Researcher: The binder covers a patch of strands and neighbouring loops on a DUF4982 domain-containing protein from Bacteroidaceae. It is a nanobody, numbered sequentially along its chain rather than by an antibody scheme.

The target is: MKGDTAFFYSVLYRMLTLNGKSLGRKETGKDTYYAEFEVSYKPGKLEAIGYRNGKKVGTCKLETTGSVSKIQANPVWKEMSRDGKDINIIEIRLTDDKGRTVPEAENEIIVSVTGGAKLIGIDSPNLYYTGNFKTDRRKAQNGTLLVTVQSNGKNEKTVINLSSKGIKDTTISF

The starting design is: EVQLVESGGGVVQPGGSLRLSCVASRITSSRDFIAWYRQTPGNQRDWLATINYGGRTGYADSVKGRFTVSRDNAKNTVYLQMNSLRPEDTALYYCRDLFYQYWGQGTLVTVSS

Predicted complex (target, then binder):
């Protein structure tokens, strides 16, 4: 499939760049105060640049991404005590191949926790930690999820595997 | 029954500070794990910071260095100190019990000149 076509509207800005390269400069009419750009959706950093009397007066930035290709998992803490009480929180991001979070991604992520911890939540308001398999997976929202685990008291490394259809698994440990 | 009540929201200028409170009226577990979230219209709630019963803290990258979470267990209260506030920090702020999955009702913070 082709990439999406997007329209970018800017009231104050008359030039659009992608990764530093101009996608065009548009003059507003005497009776309008915005510029409209039609661009193919491409990954990168969009920058709208405003001019007054030929002088740059402002910028506005938006970063675009490629398709989802990776699961990025970042534990908040590098360590978790093995005391049966401590928790860790894992920030999960669905990213393109450059590590940029894909802002509309809703891929379902399946979480497996083994070793020294148990899964206690994937940002679900309706469940205690019960071992229910319905709580081991959730669609990402805006390309992100938050996973919470708790020490089970065993003196073992905690291993977390993250999988999603069509994406290579990601495994972390601590 | 567990009930969380946020307070301390208000209007503040950019660069200013606010301290939010989350009071637990009947949370009596030493296993309480309290987190702060915020929400702008049309978006899901974003995690900001977490504190456990023993005072260990964690922060989202977007607020590291500007926000500090703390707690007073004798008062069943968790605080969020917010410094160097920016207009993009304007949101409804919630506290949440991560273990029992309860939410407070929220307190509004508006950052504008």
């Amino acid at each position: 499939m082709k990439g999406d076509t997007a329209f970018f509207y800017s009231v104050l800005y008359r030039m659009l760049t992608l990764n530093g390269k101009s996608l065009g400069r548009k003059e507003t009419g005497k009776d309008t105060y915005y510029a409209e750009f039609e661009v193919s959706y491409k990954p990168g950093k969009l920058e709208a640049i405003g001019y007054r009397n030929g002088k740059k007066v402002g910028t506005c930035k938006l970063e675009t991404t490629g398709s989802v290709s990776k699961i990025q998992a970042n534990p908040v803490w590098k360590e978790m005590s093995r005391d049966g009480k401590d928790i860790n929180i894992i920030e999960i991001r669905l990213t393109d191949d450059k590590g940029r979070t894909v802002p509309e991604a809703e891929n379902e992520i399946i979480v497996s926790v083994t070793g020294g911890a148990k899964l206690i939540g994937i940002d679900s308001p309706n469940l205690y930690y019960t071992g229910n398999f319905k709580t081991d997976r959730r669609k990402a929202q805006n390309g992100t999820l938050l996973v919470t685990v708790q020490s089970n008291g065993k003196n073992e490394k905690t291993v977390i595997n993250l999988s999603s259809k069509g994406i290579k698994d990601t495994t972390i440990s601590f | 029954e567990v009930q969380l009540v946020e307070s301390g929201g208000g209007v503040v200028q950019p660069g200013g500070s606010l301290r939010l409170s989350c009071v637990a009226s009947r949370i009596t577990s030493s296993r309480d794990f309290i987190a702060w979230y915020r929400q702008t219209p049309g978006n899901q709630r974003d995690w900001l910071a977490t504190i456990n019963y023993g005072g260990r803290t964690g922060y989202a990258d977007s607020v590291k260095g500007r926000f500090t979470v703390s707690r007073d267990n004798a008062k069943n209260t968790v605080y969020l100190q917010m410094n160097s506030l920016r207009p993009e920090d304007t949101a409804l702020y919630y506290c949440r019990d991560l273990f029992y999955q309860y939410w407070g009702q929220g307190t509004l913070v508006t950052v504008s000149s």

What holds them together?

Modeller: Every structure and outcome here is a computational estimate, not a measurement. Binder F33, W47 and T50 cover a largely hydrophobic surface that includes target V76, I87, I89 and L146. Binder R56 and T57 meet the loop around target W77, while binder Q44 rests against target Q141 and binder R96 pairs with target D123.

Researcher: Binder T50, in CDR2, sits against target I89. Does T50S reduce the predicted affinity?

Modeller: Yes, it reduces it, and the mutant has no reliable placement on the target. Serine lacks threonine's methyl group, which may help fill this hydrophobic spot.

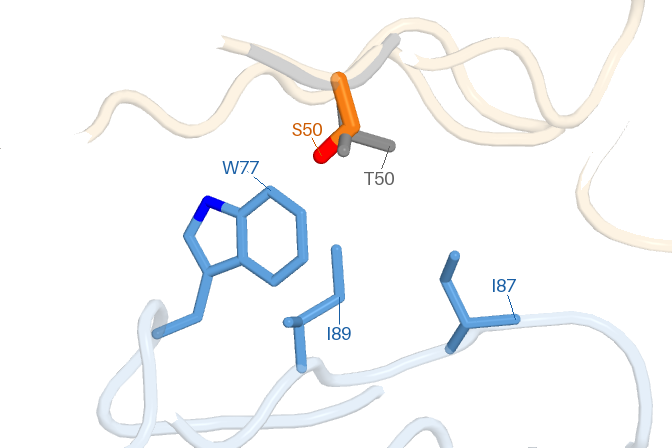
T50S on the earlier pose near target W77, I87 and I89, with the old side chain gray, the new one orange and target residues blue. Throughout, dashed lines are the polar contacts of just the one model drawn; the text goes by what most predictions agree on, which may be fewer bonds.

Researcher: Binder R56, also in CDR2, lies against target W77, hydrogen-bonds to the backbone of target E79 and forms a salt bridge with target D86. Estimate whether R56H improves, impairs or maintains binding.

Modeller: It likely impairs it, leaving the binding mode uncertain. Histidine is shorter and mostly uncharged, so it probably cannot replace that salt bridge.

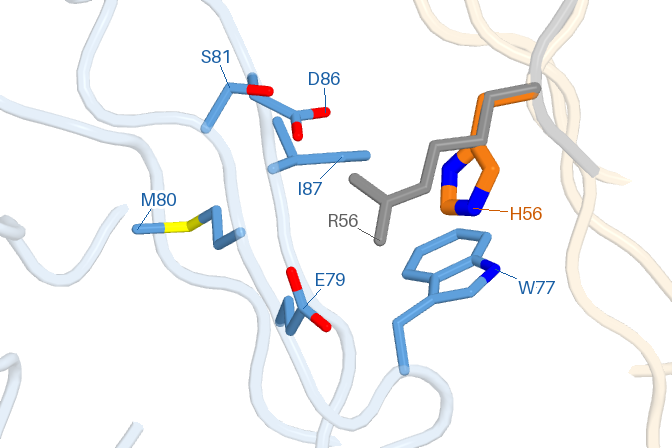
R56H on the earlier pose, with target W77, E79 and D86.

Researcher: Is it correct to say that R56Y, replacing the same arginine, is predicted to outperform the starting design?

Modeller: No, it is predicted to underperform, again without a dependable pose. Tyrosine could stack on a tryptophan, but offers no positive charge to target D86.

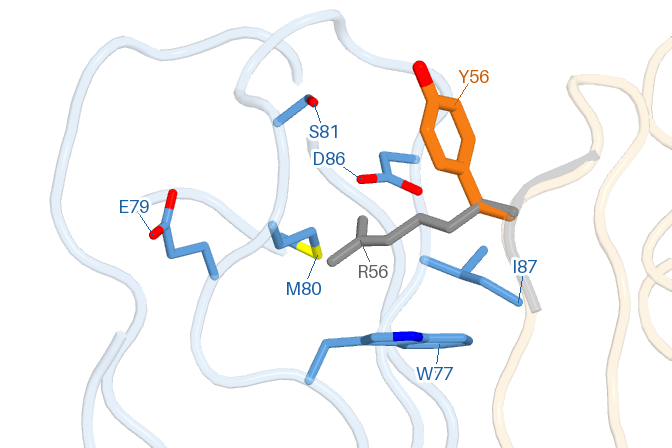
R56Y on the earlier pose, with target W77, E79 and D86.

Researcher: Imagine R31M/N52Q/R56K. Besides R56, this changes binder R31 in CDR1 and N52 in CDR2, which graze target Q150 and D86 respectively. How would affinity compare?

Modeller: Predicted affinity is lower, and no clear pose emerges. Lysine keeps the charge but lacks arginine's flat, hydrogen-bonding guanidinium group. That may matter, though the other substitutions could also be responsible.

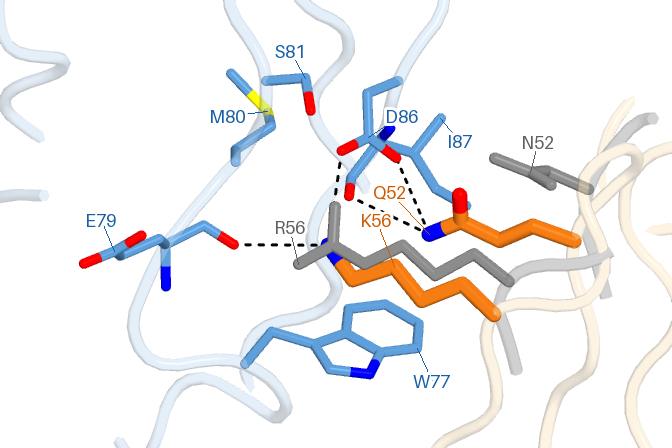
R56K and N52Q, with target W77, E79 and D86.

Researcher: Binder F33, in CDR1, contacts target I87, while binder Y100, in CDR3, has no lasting partner. How does F33Y/R56H/Y100F alter recognition?

Modeller: Modelled recognition worsens, and the placement is unreliable. R56H is unfavorable alone, so this says little about the two aromatic swaps.

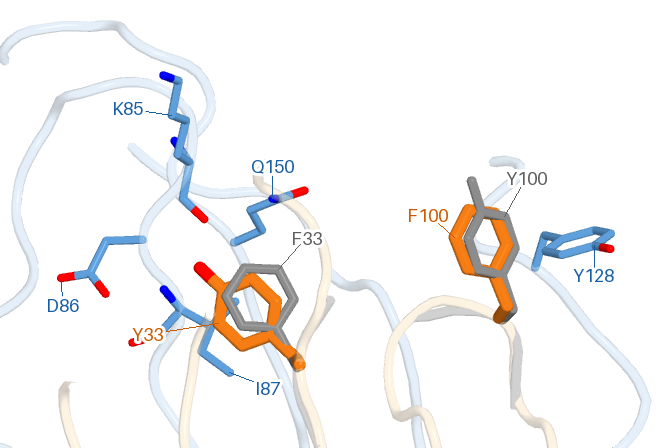
F33Y and Y100F on the earlier pose, with target D86, I87 and Y128.

Researcher: Does Y100G, removing that unengaged CDR3 side chain, reduce the predicted affinity?

Modeller: No, it raises it greatly, making this the best design so far. Glycine has no stable target contact either, but the binder shifts: the backbone of its framework residue D61 gains a hydrogen bond to target E91, and binder T50 leaves target I89. Less bulk or a more flexible loop may allow a better fit.

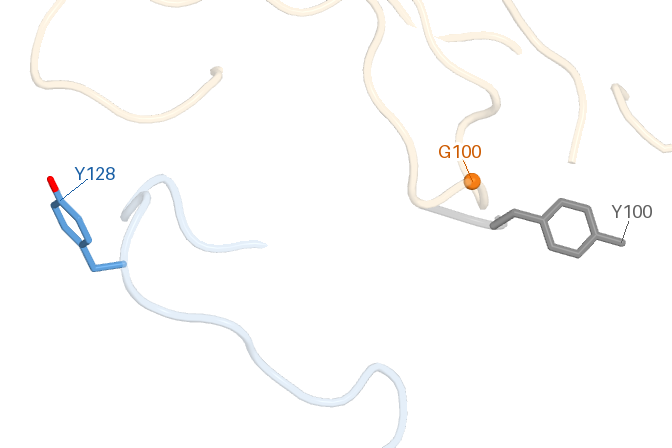
Y100G, with target Y128.

Researcher: With G100 in place, binder Y59 in CDR2 only brushes target V76 and E91. Estimate the effect of Y59W on binding.

Modeller: It likely impairs it severely. Tryptophan just skims target V76, and so small a change in contacts does not explain the loss.

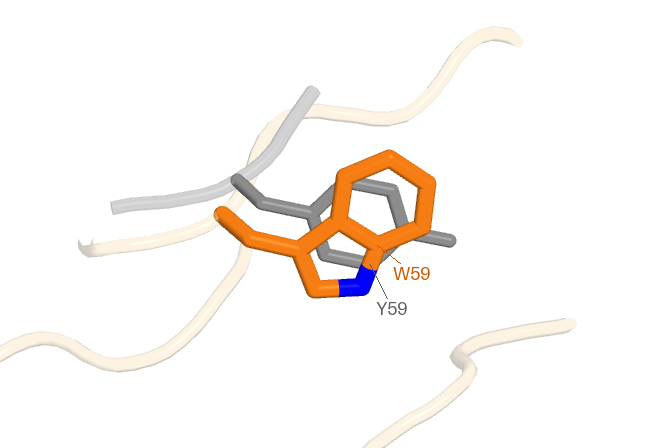
Y59W, with no target residue close enough to be drawn.

Researcher: Would F33W, enlarging the binder ring on target I87, be predicted to outperform the best design so far?

Modeller: Yes, it comes out ahead in the predictions and is kept. W33 holds target I87 and also reaches target W77, while binder R56 recovers its hydrogen bond to the target E79 backbone. The larger ring probably bridges the two hydrophobic side chains.

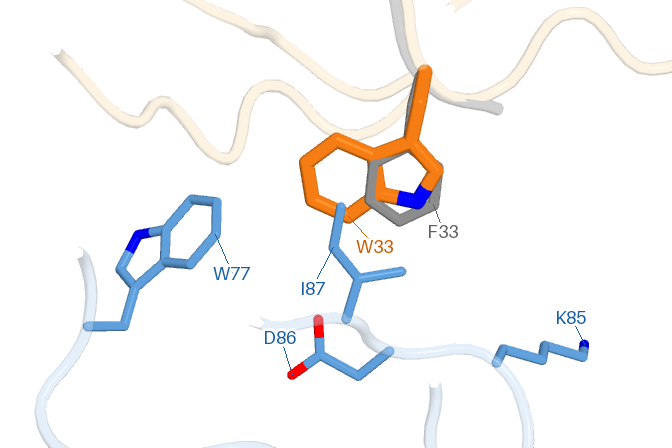
F33W, with target W77, D86 and I87.

Researcher: Imagine adding W33F/T57V/G58L. Binder W33 spans target W77 and I87. In CDR2, the T57 backbone hydrogen-bonds to target W77, and G58 lightly touches target V76 and W77. How would affinity compare?

Modeller: Expected affinity is far lower, and the binder sits differently. F33 moves to target L146, V57 has no consistent contact, and L58 lands on target I120 and G121. Leucine may not fit where glycine did, but the substitutions cannot be separated.

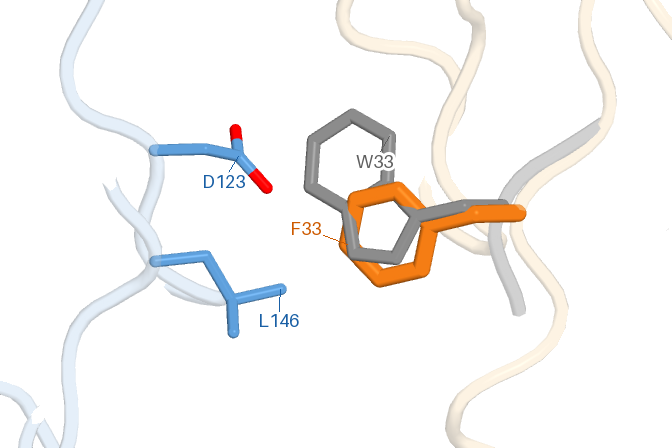
W33F, with the old binder laid onto the new pose, near target D123 and L146.

Researcher: Binder R31 now lacks a regular partner, T57 has its backbone bond to target W77, and L98 in CDR3 grazes target I87. How does R31E/T57K/L98Y alter recognition?

Modeller: Modelled recognition improves, and all three are carried forward. E31 stays unengaged and K57 keeps the backbone bond. Y98 lies against target I87, I89 and T148, and hydrogen-bonds to T148. Fuller coverage of this hydrophobic patch is a plausible reason, though no substitution here is isolated.

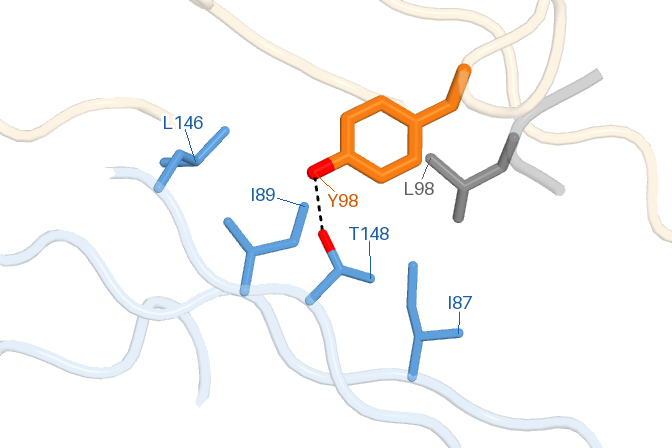
L98Y, with target I87, I89, L146 and T148.

Researcher: Binder G58 still just meets target V76 and W77. Does G58Y alone reduce the predicted affinity?

Modeller: Yes, sharply. The binder adopts another orientation, with Y58 against target I120 and G121 and hydrogen-bonded to target D123. The original arrangement probably has no room for the ring, and the new contacts apparently do not compensate.

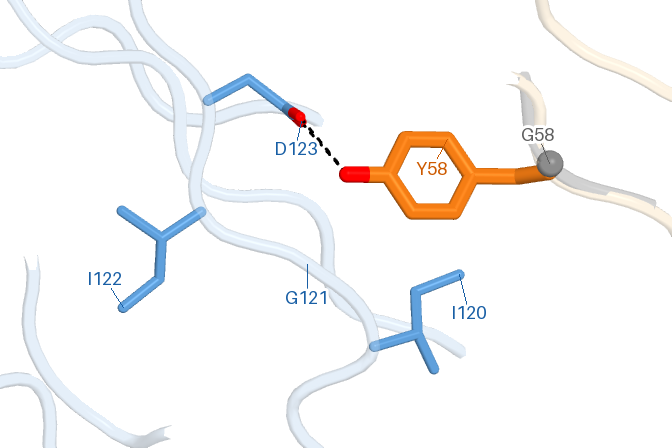
G58Y, with the old binder laid onto the new pose, near target I120, G121 and D123.

Researcher: Estimate what Y59L does to binding, given binder Y59's light contact with target V76 and E91.

Modeller: It likely maintains it, and Y59 stays. Leucine brushes the same residues, while binder T50 trades target W77 for I89. An aromatic ring seems unnecessary here, although tryptophan may be too large.

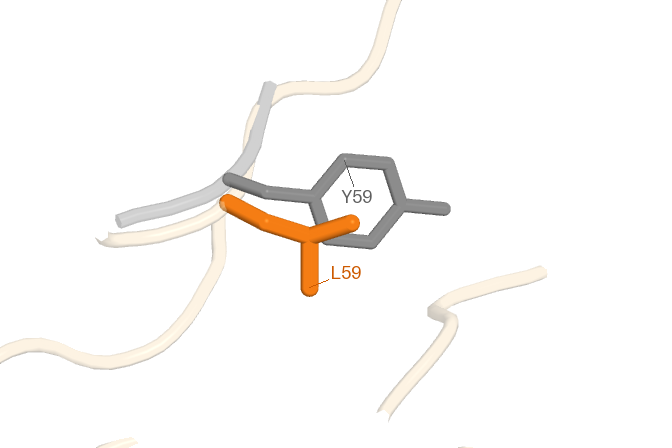
Y59L, with no target residue close enough to be drawn.

Researcher: W33M/G58N/Y98S replaces the binder's tryptophan on target W77 and I87, its glycine beside target V76, and its tyrosine on target I87, I89 and T148. Is this mutant predicted to outperform the best design so far?

Modeller: No, it is expected to underperform badly, with no trustworthy pose. Losing both rings probably uncovers the hydrophobic patch, and asparagine may crowd position 58. Their individual shares are unknown.

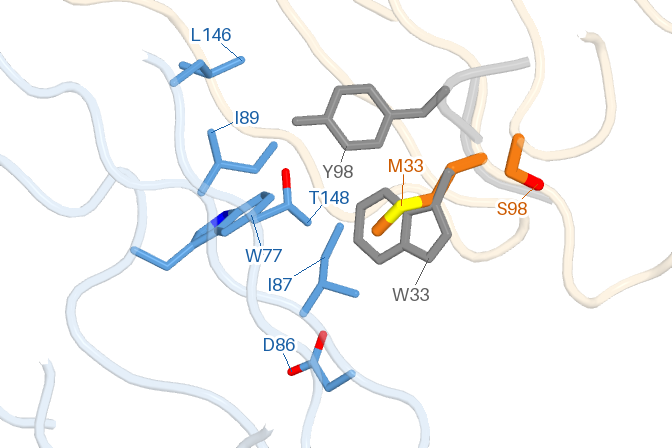
Y98S and W33M on the earlier pose, with target W77, I87, I89 and T148.

Researcher: Binder R56 now lies against target W77 and D86, keeps its salt bridge, and hydrogen-bonds to the backbones of target E79 and I87. Imagine R56Y in this setting. How would affinity compare?

Modeller: Predicted affinity is much lower, and the docking is uncertain. The gains elsewhere do not seem to make arginine dispensable, presumably because tyrosine cannot reproduce this polar network.

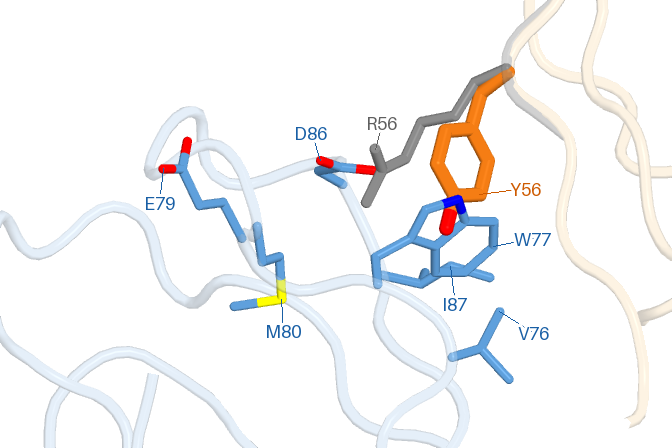
R56Y on the earlier pose, with target W77, E79, D86 and I87.

Researcher: R56Y/K57I/Y98V also changes binder K57, whose backbone bonds to target W77, and Y98, which covers target I87, I89 and T148. How does recognition change?

Modeller: It worsens greatly in the prediction, with no settled placement. R56Y alone could account for that, so the effects of isoleucine and valine remain unclear.

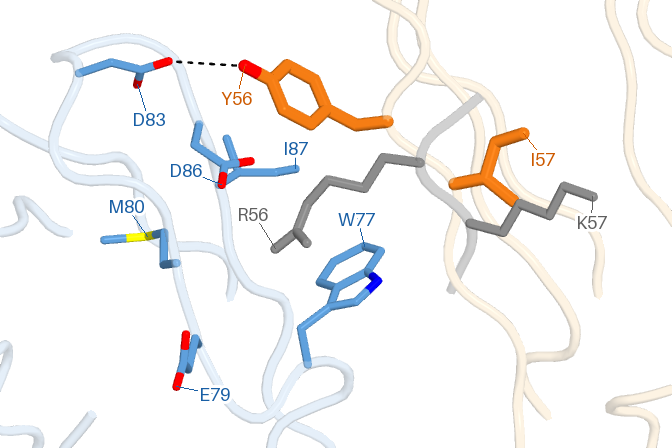
R56Y and K57I, with target W77, E79 and D86.

Researcher: Does W33Y/K57T/Q101G reduce the predicted affinity? Binder W33 spans target W77 and I87, K57 makes its backbone bond, and Q101 in CDR3 has no persistent contact.

Modeller: Yes, it reduces it. Y33 keeps target I87 but loses W77, and binder R56 lies less closely against target D86. T57 retains the backbone bond and G101 stays unengaged. The smaller ring at 33 is a reasonable suspect, though it is not isolated.

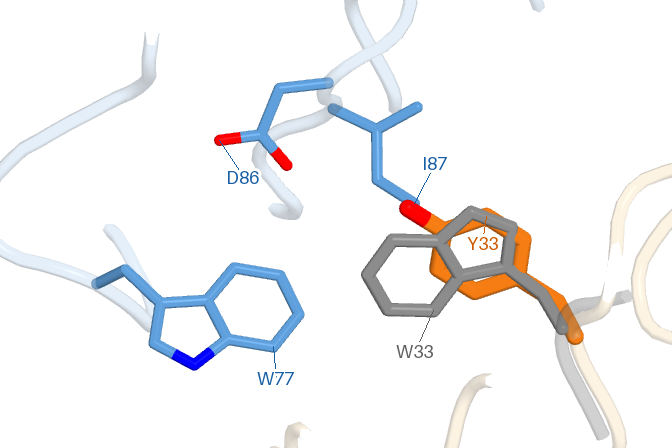
W33Y, with target W77, D86 and I87.

Researcher: Estimate the effect on binding of G58W, at the binder glycine skimming target V76 and W77.

Modeller: It likely impairs it heavily, and no convincing pose remains. As with tyrosine, the bulk probably keeps CDR2 from lying close to the target.

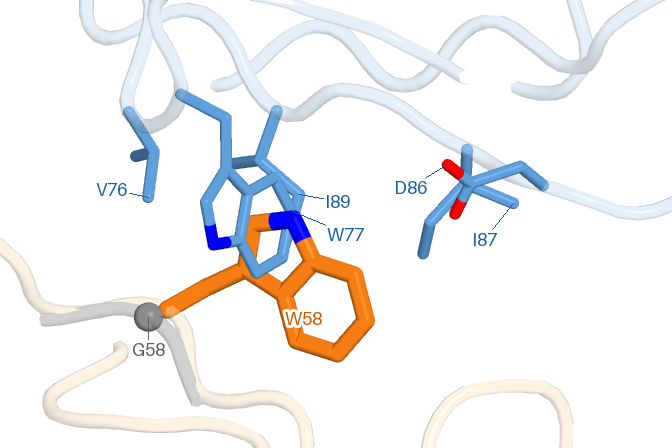
G58W on the earlier pose, with target V76, W77 and I89.

Researcher: Binder Y98 covers target I87, I89 and T148 and hydrogen-bonds to T148. Is Y98F predicted to outperform the best design so far?

Modeller: No, predicted performance is on par, so Y98 stays. F98 loses target T148, keeps I87 and I89, and adds P125, while binder F99 gains target L127. The hydroxyl therefore seems dispensable, perhaps because the new contacts offset its loss.

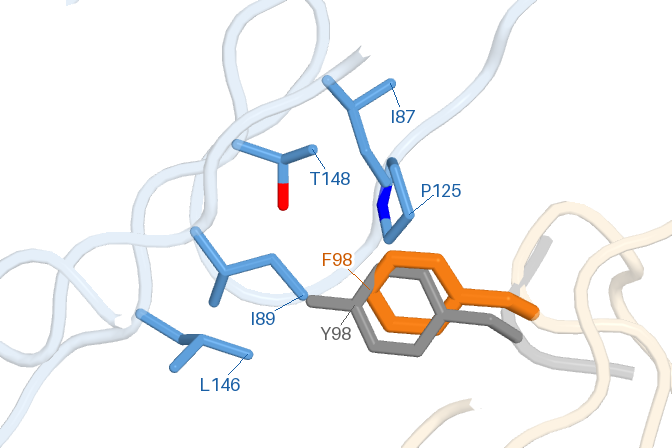
Y98F, with target I87, I89, P125 and T148.

Researcher: Which design is best overall?

Modeller: The one carrying R31E/F33W/T57K/L98Y/Y100G. It is predicted to bind far better than the start, and its interface is modelled with confidence.

Its sequence is: EVQLVESGGGVVQPGGSLRLSCVASRITSSEDWIAWYRQTPGNQRDWLATINYGGRKGYADSVKGRFTVSRDNAKNTVYLQMNSLRPEDTALYYCRDYFGQYWGQGTLVTVSS

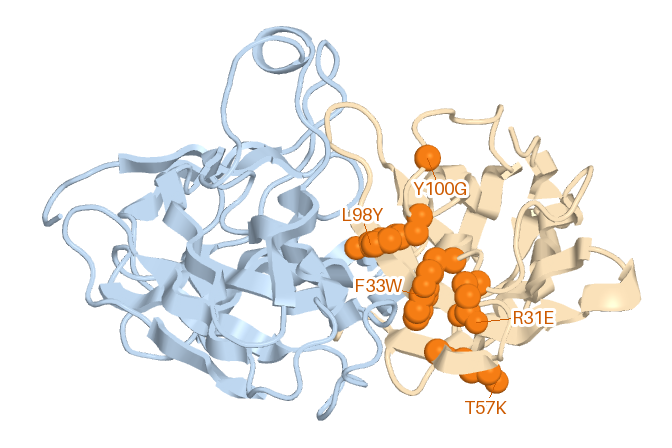
The whole final complex, with the target pale blue, the binder pale orange and side chains that differ from the start as orange spheres.

Researcher: What does this target want from a binder?

Modeller: The predictions favor aromatic cover for its hydrophobic surface, beside a polar anchor. That means tryptophan at binder 33 to span target W77 and I87, and tyrosine or phenylalanine at binder 98 over target I87 and I89. The anchor is arginine at binder 56, pairing with target D86 and bonding to nearby backbone. Binder 57 holds target W77 through its own backbone, with either threonine or lysine, and T50 also rests on that tryptophan.

Binder W47 and F99 extend the hydrophobic cover, Q44 meets target Q141, and D61 engages target E91 and R93, though none of these is varied.

The predictions also favor glycine at binder 58, where bulk appears to disrupt the pose, and at 100, where removing tyrosine brings a large gain. They argue against replacing R56, trimming T50 to serine, shrinking W33, or placing tryptophan at 59.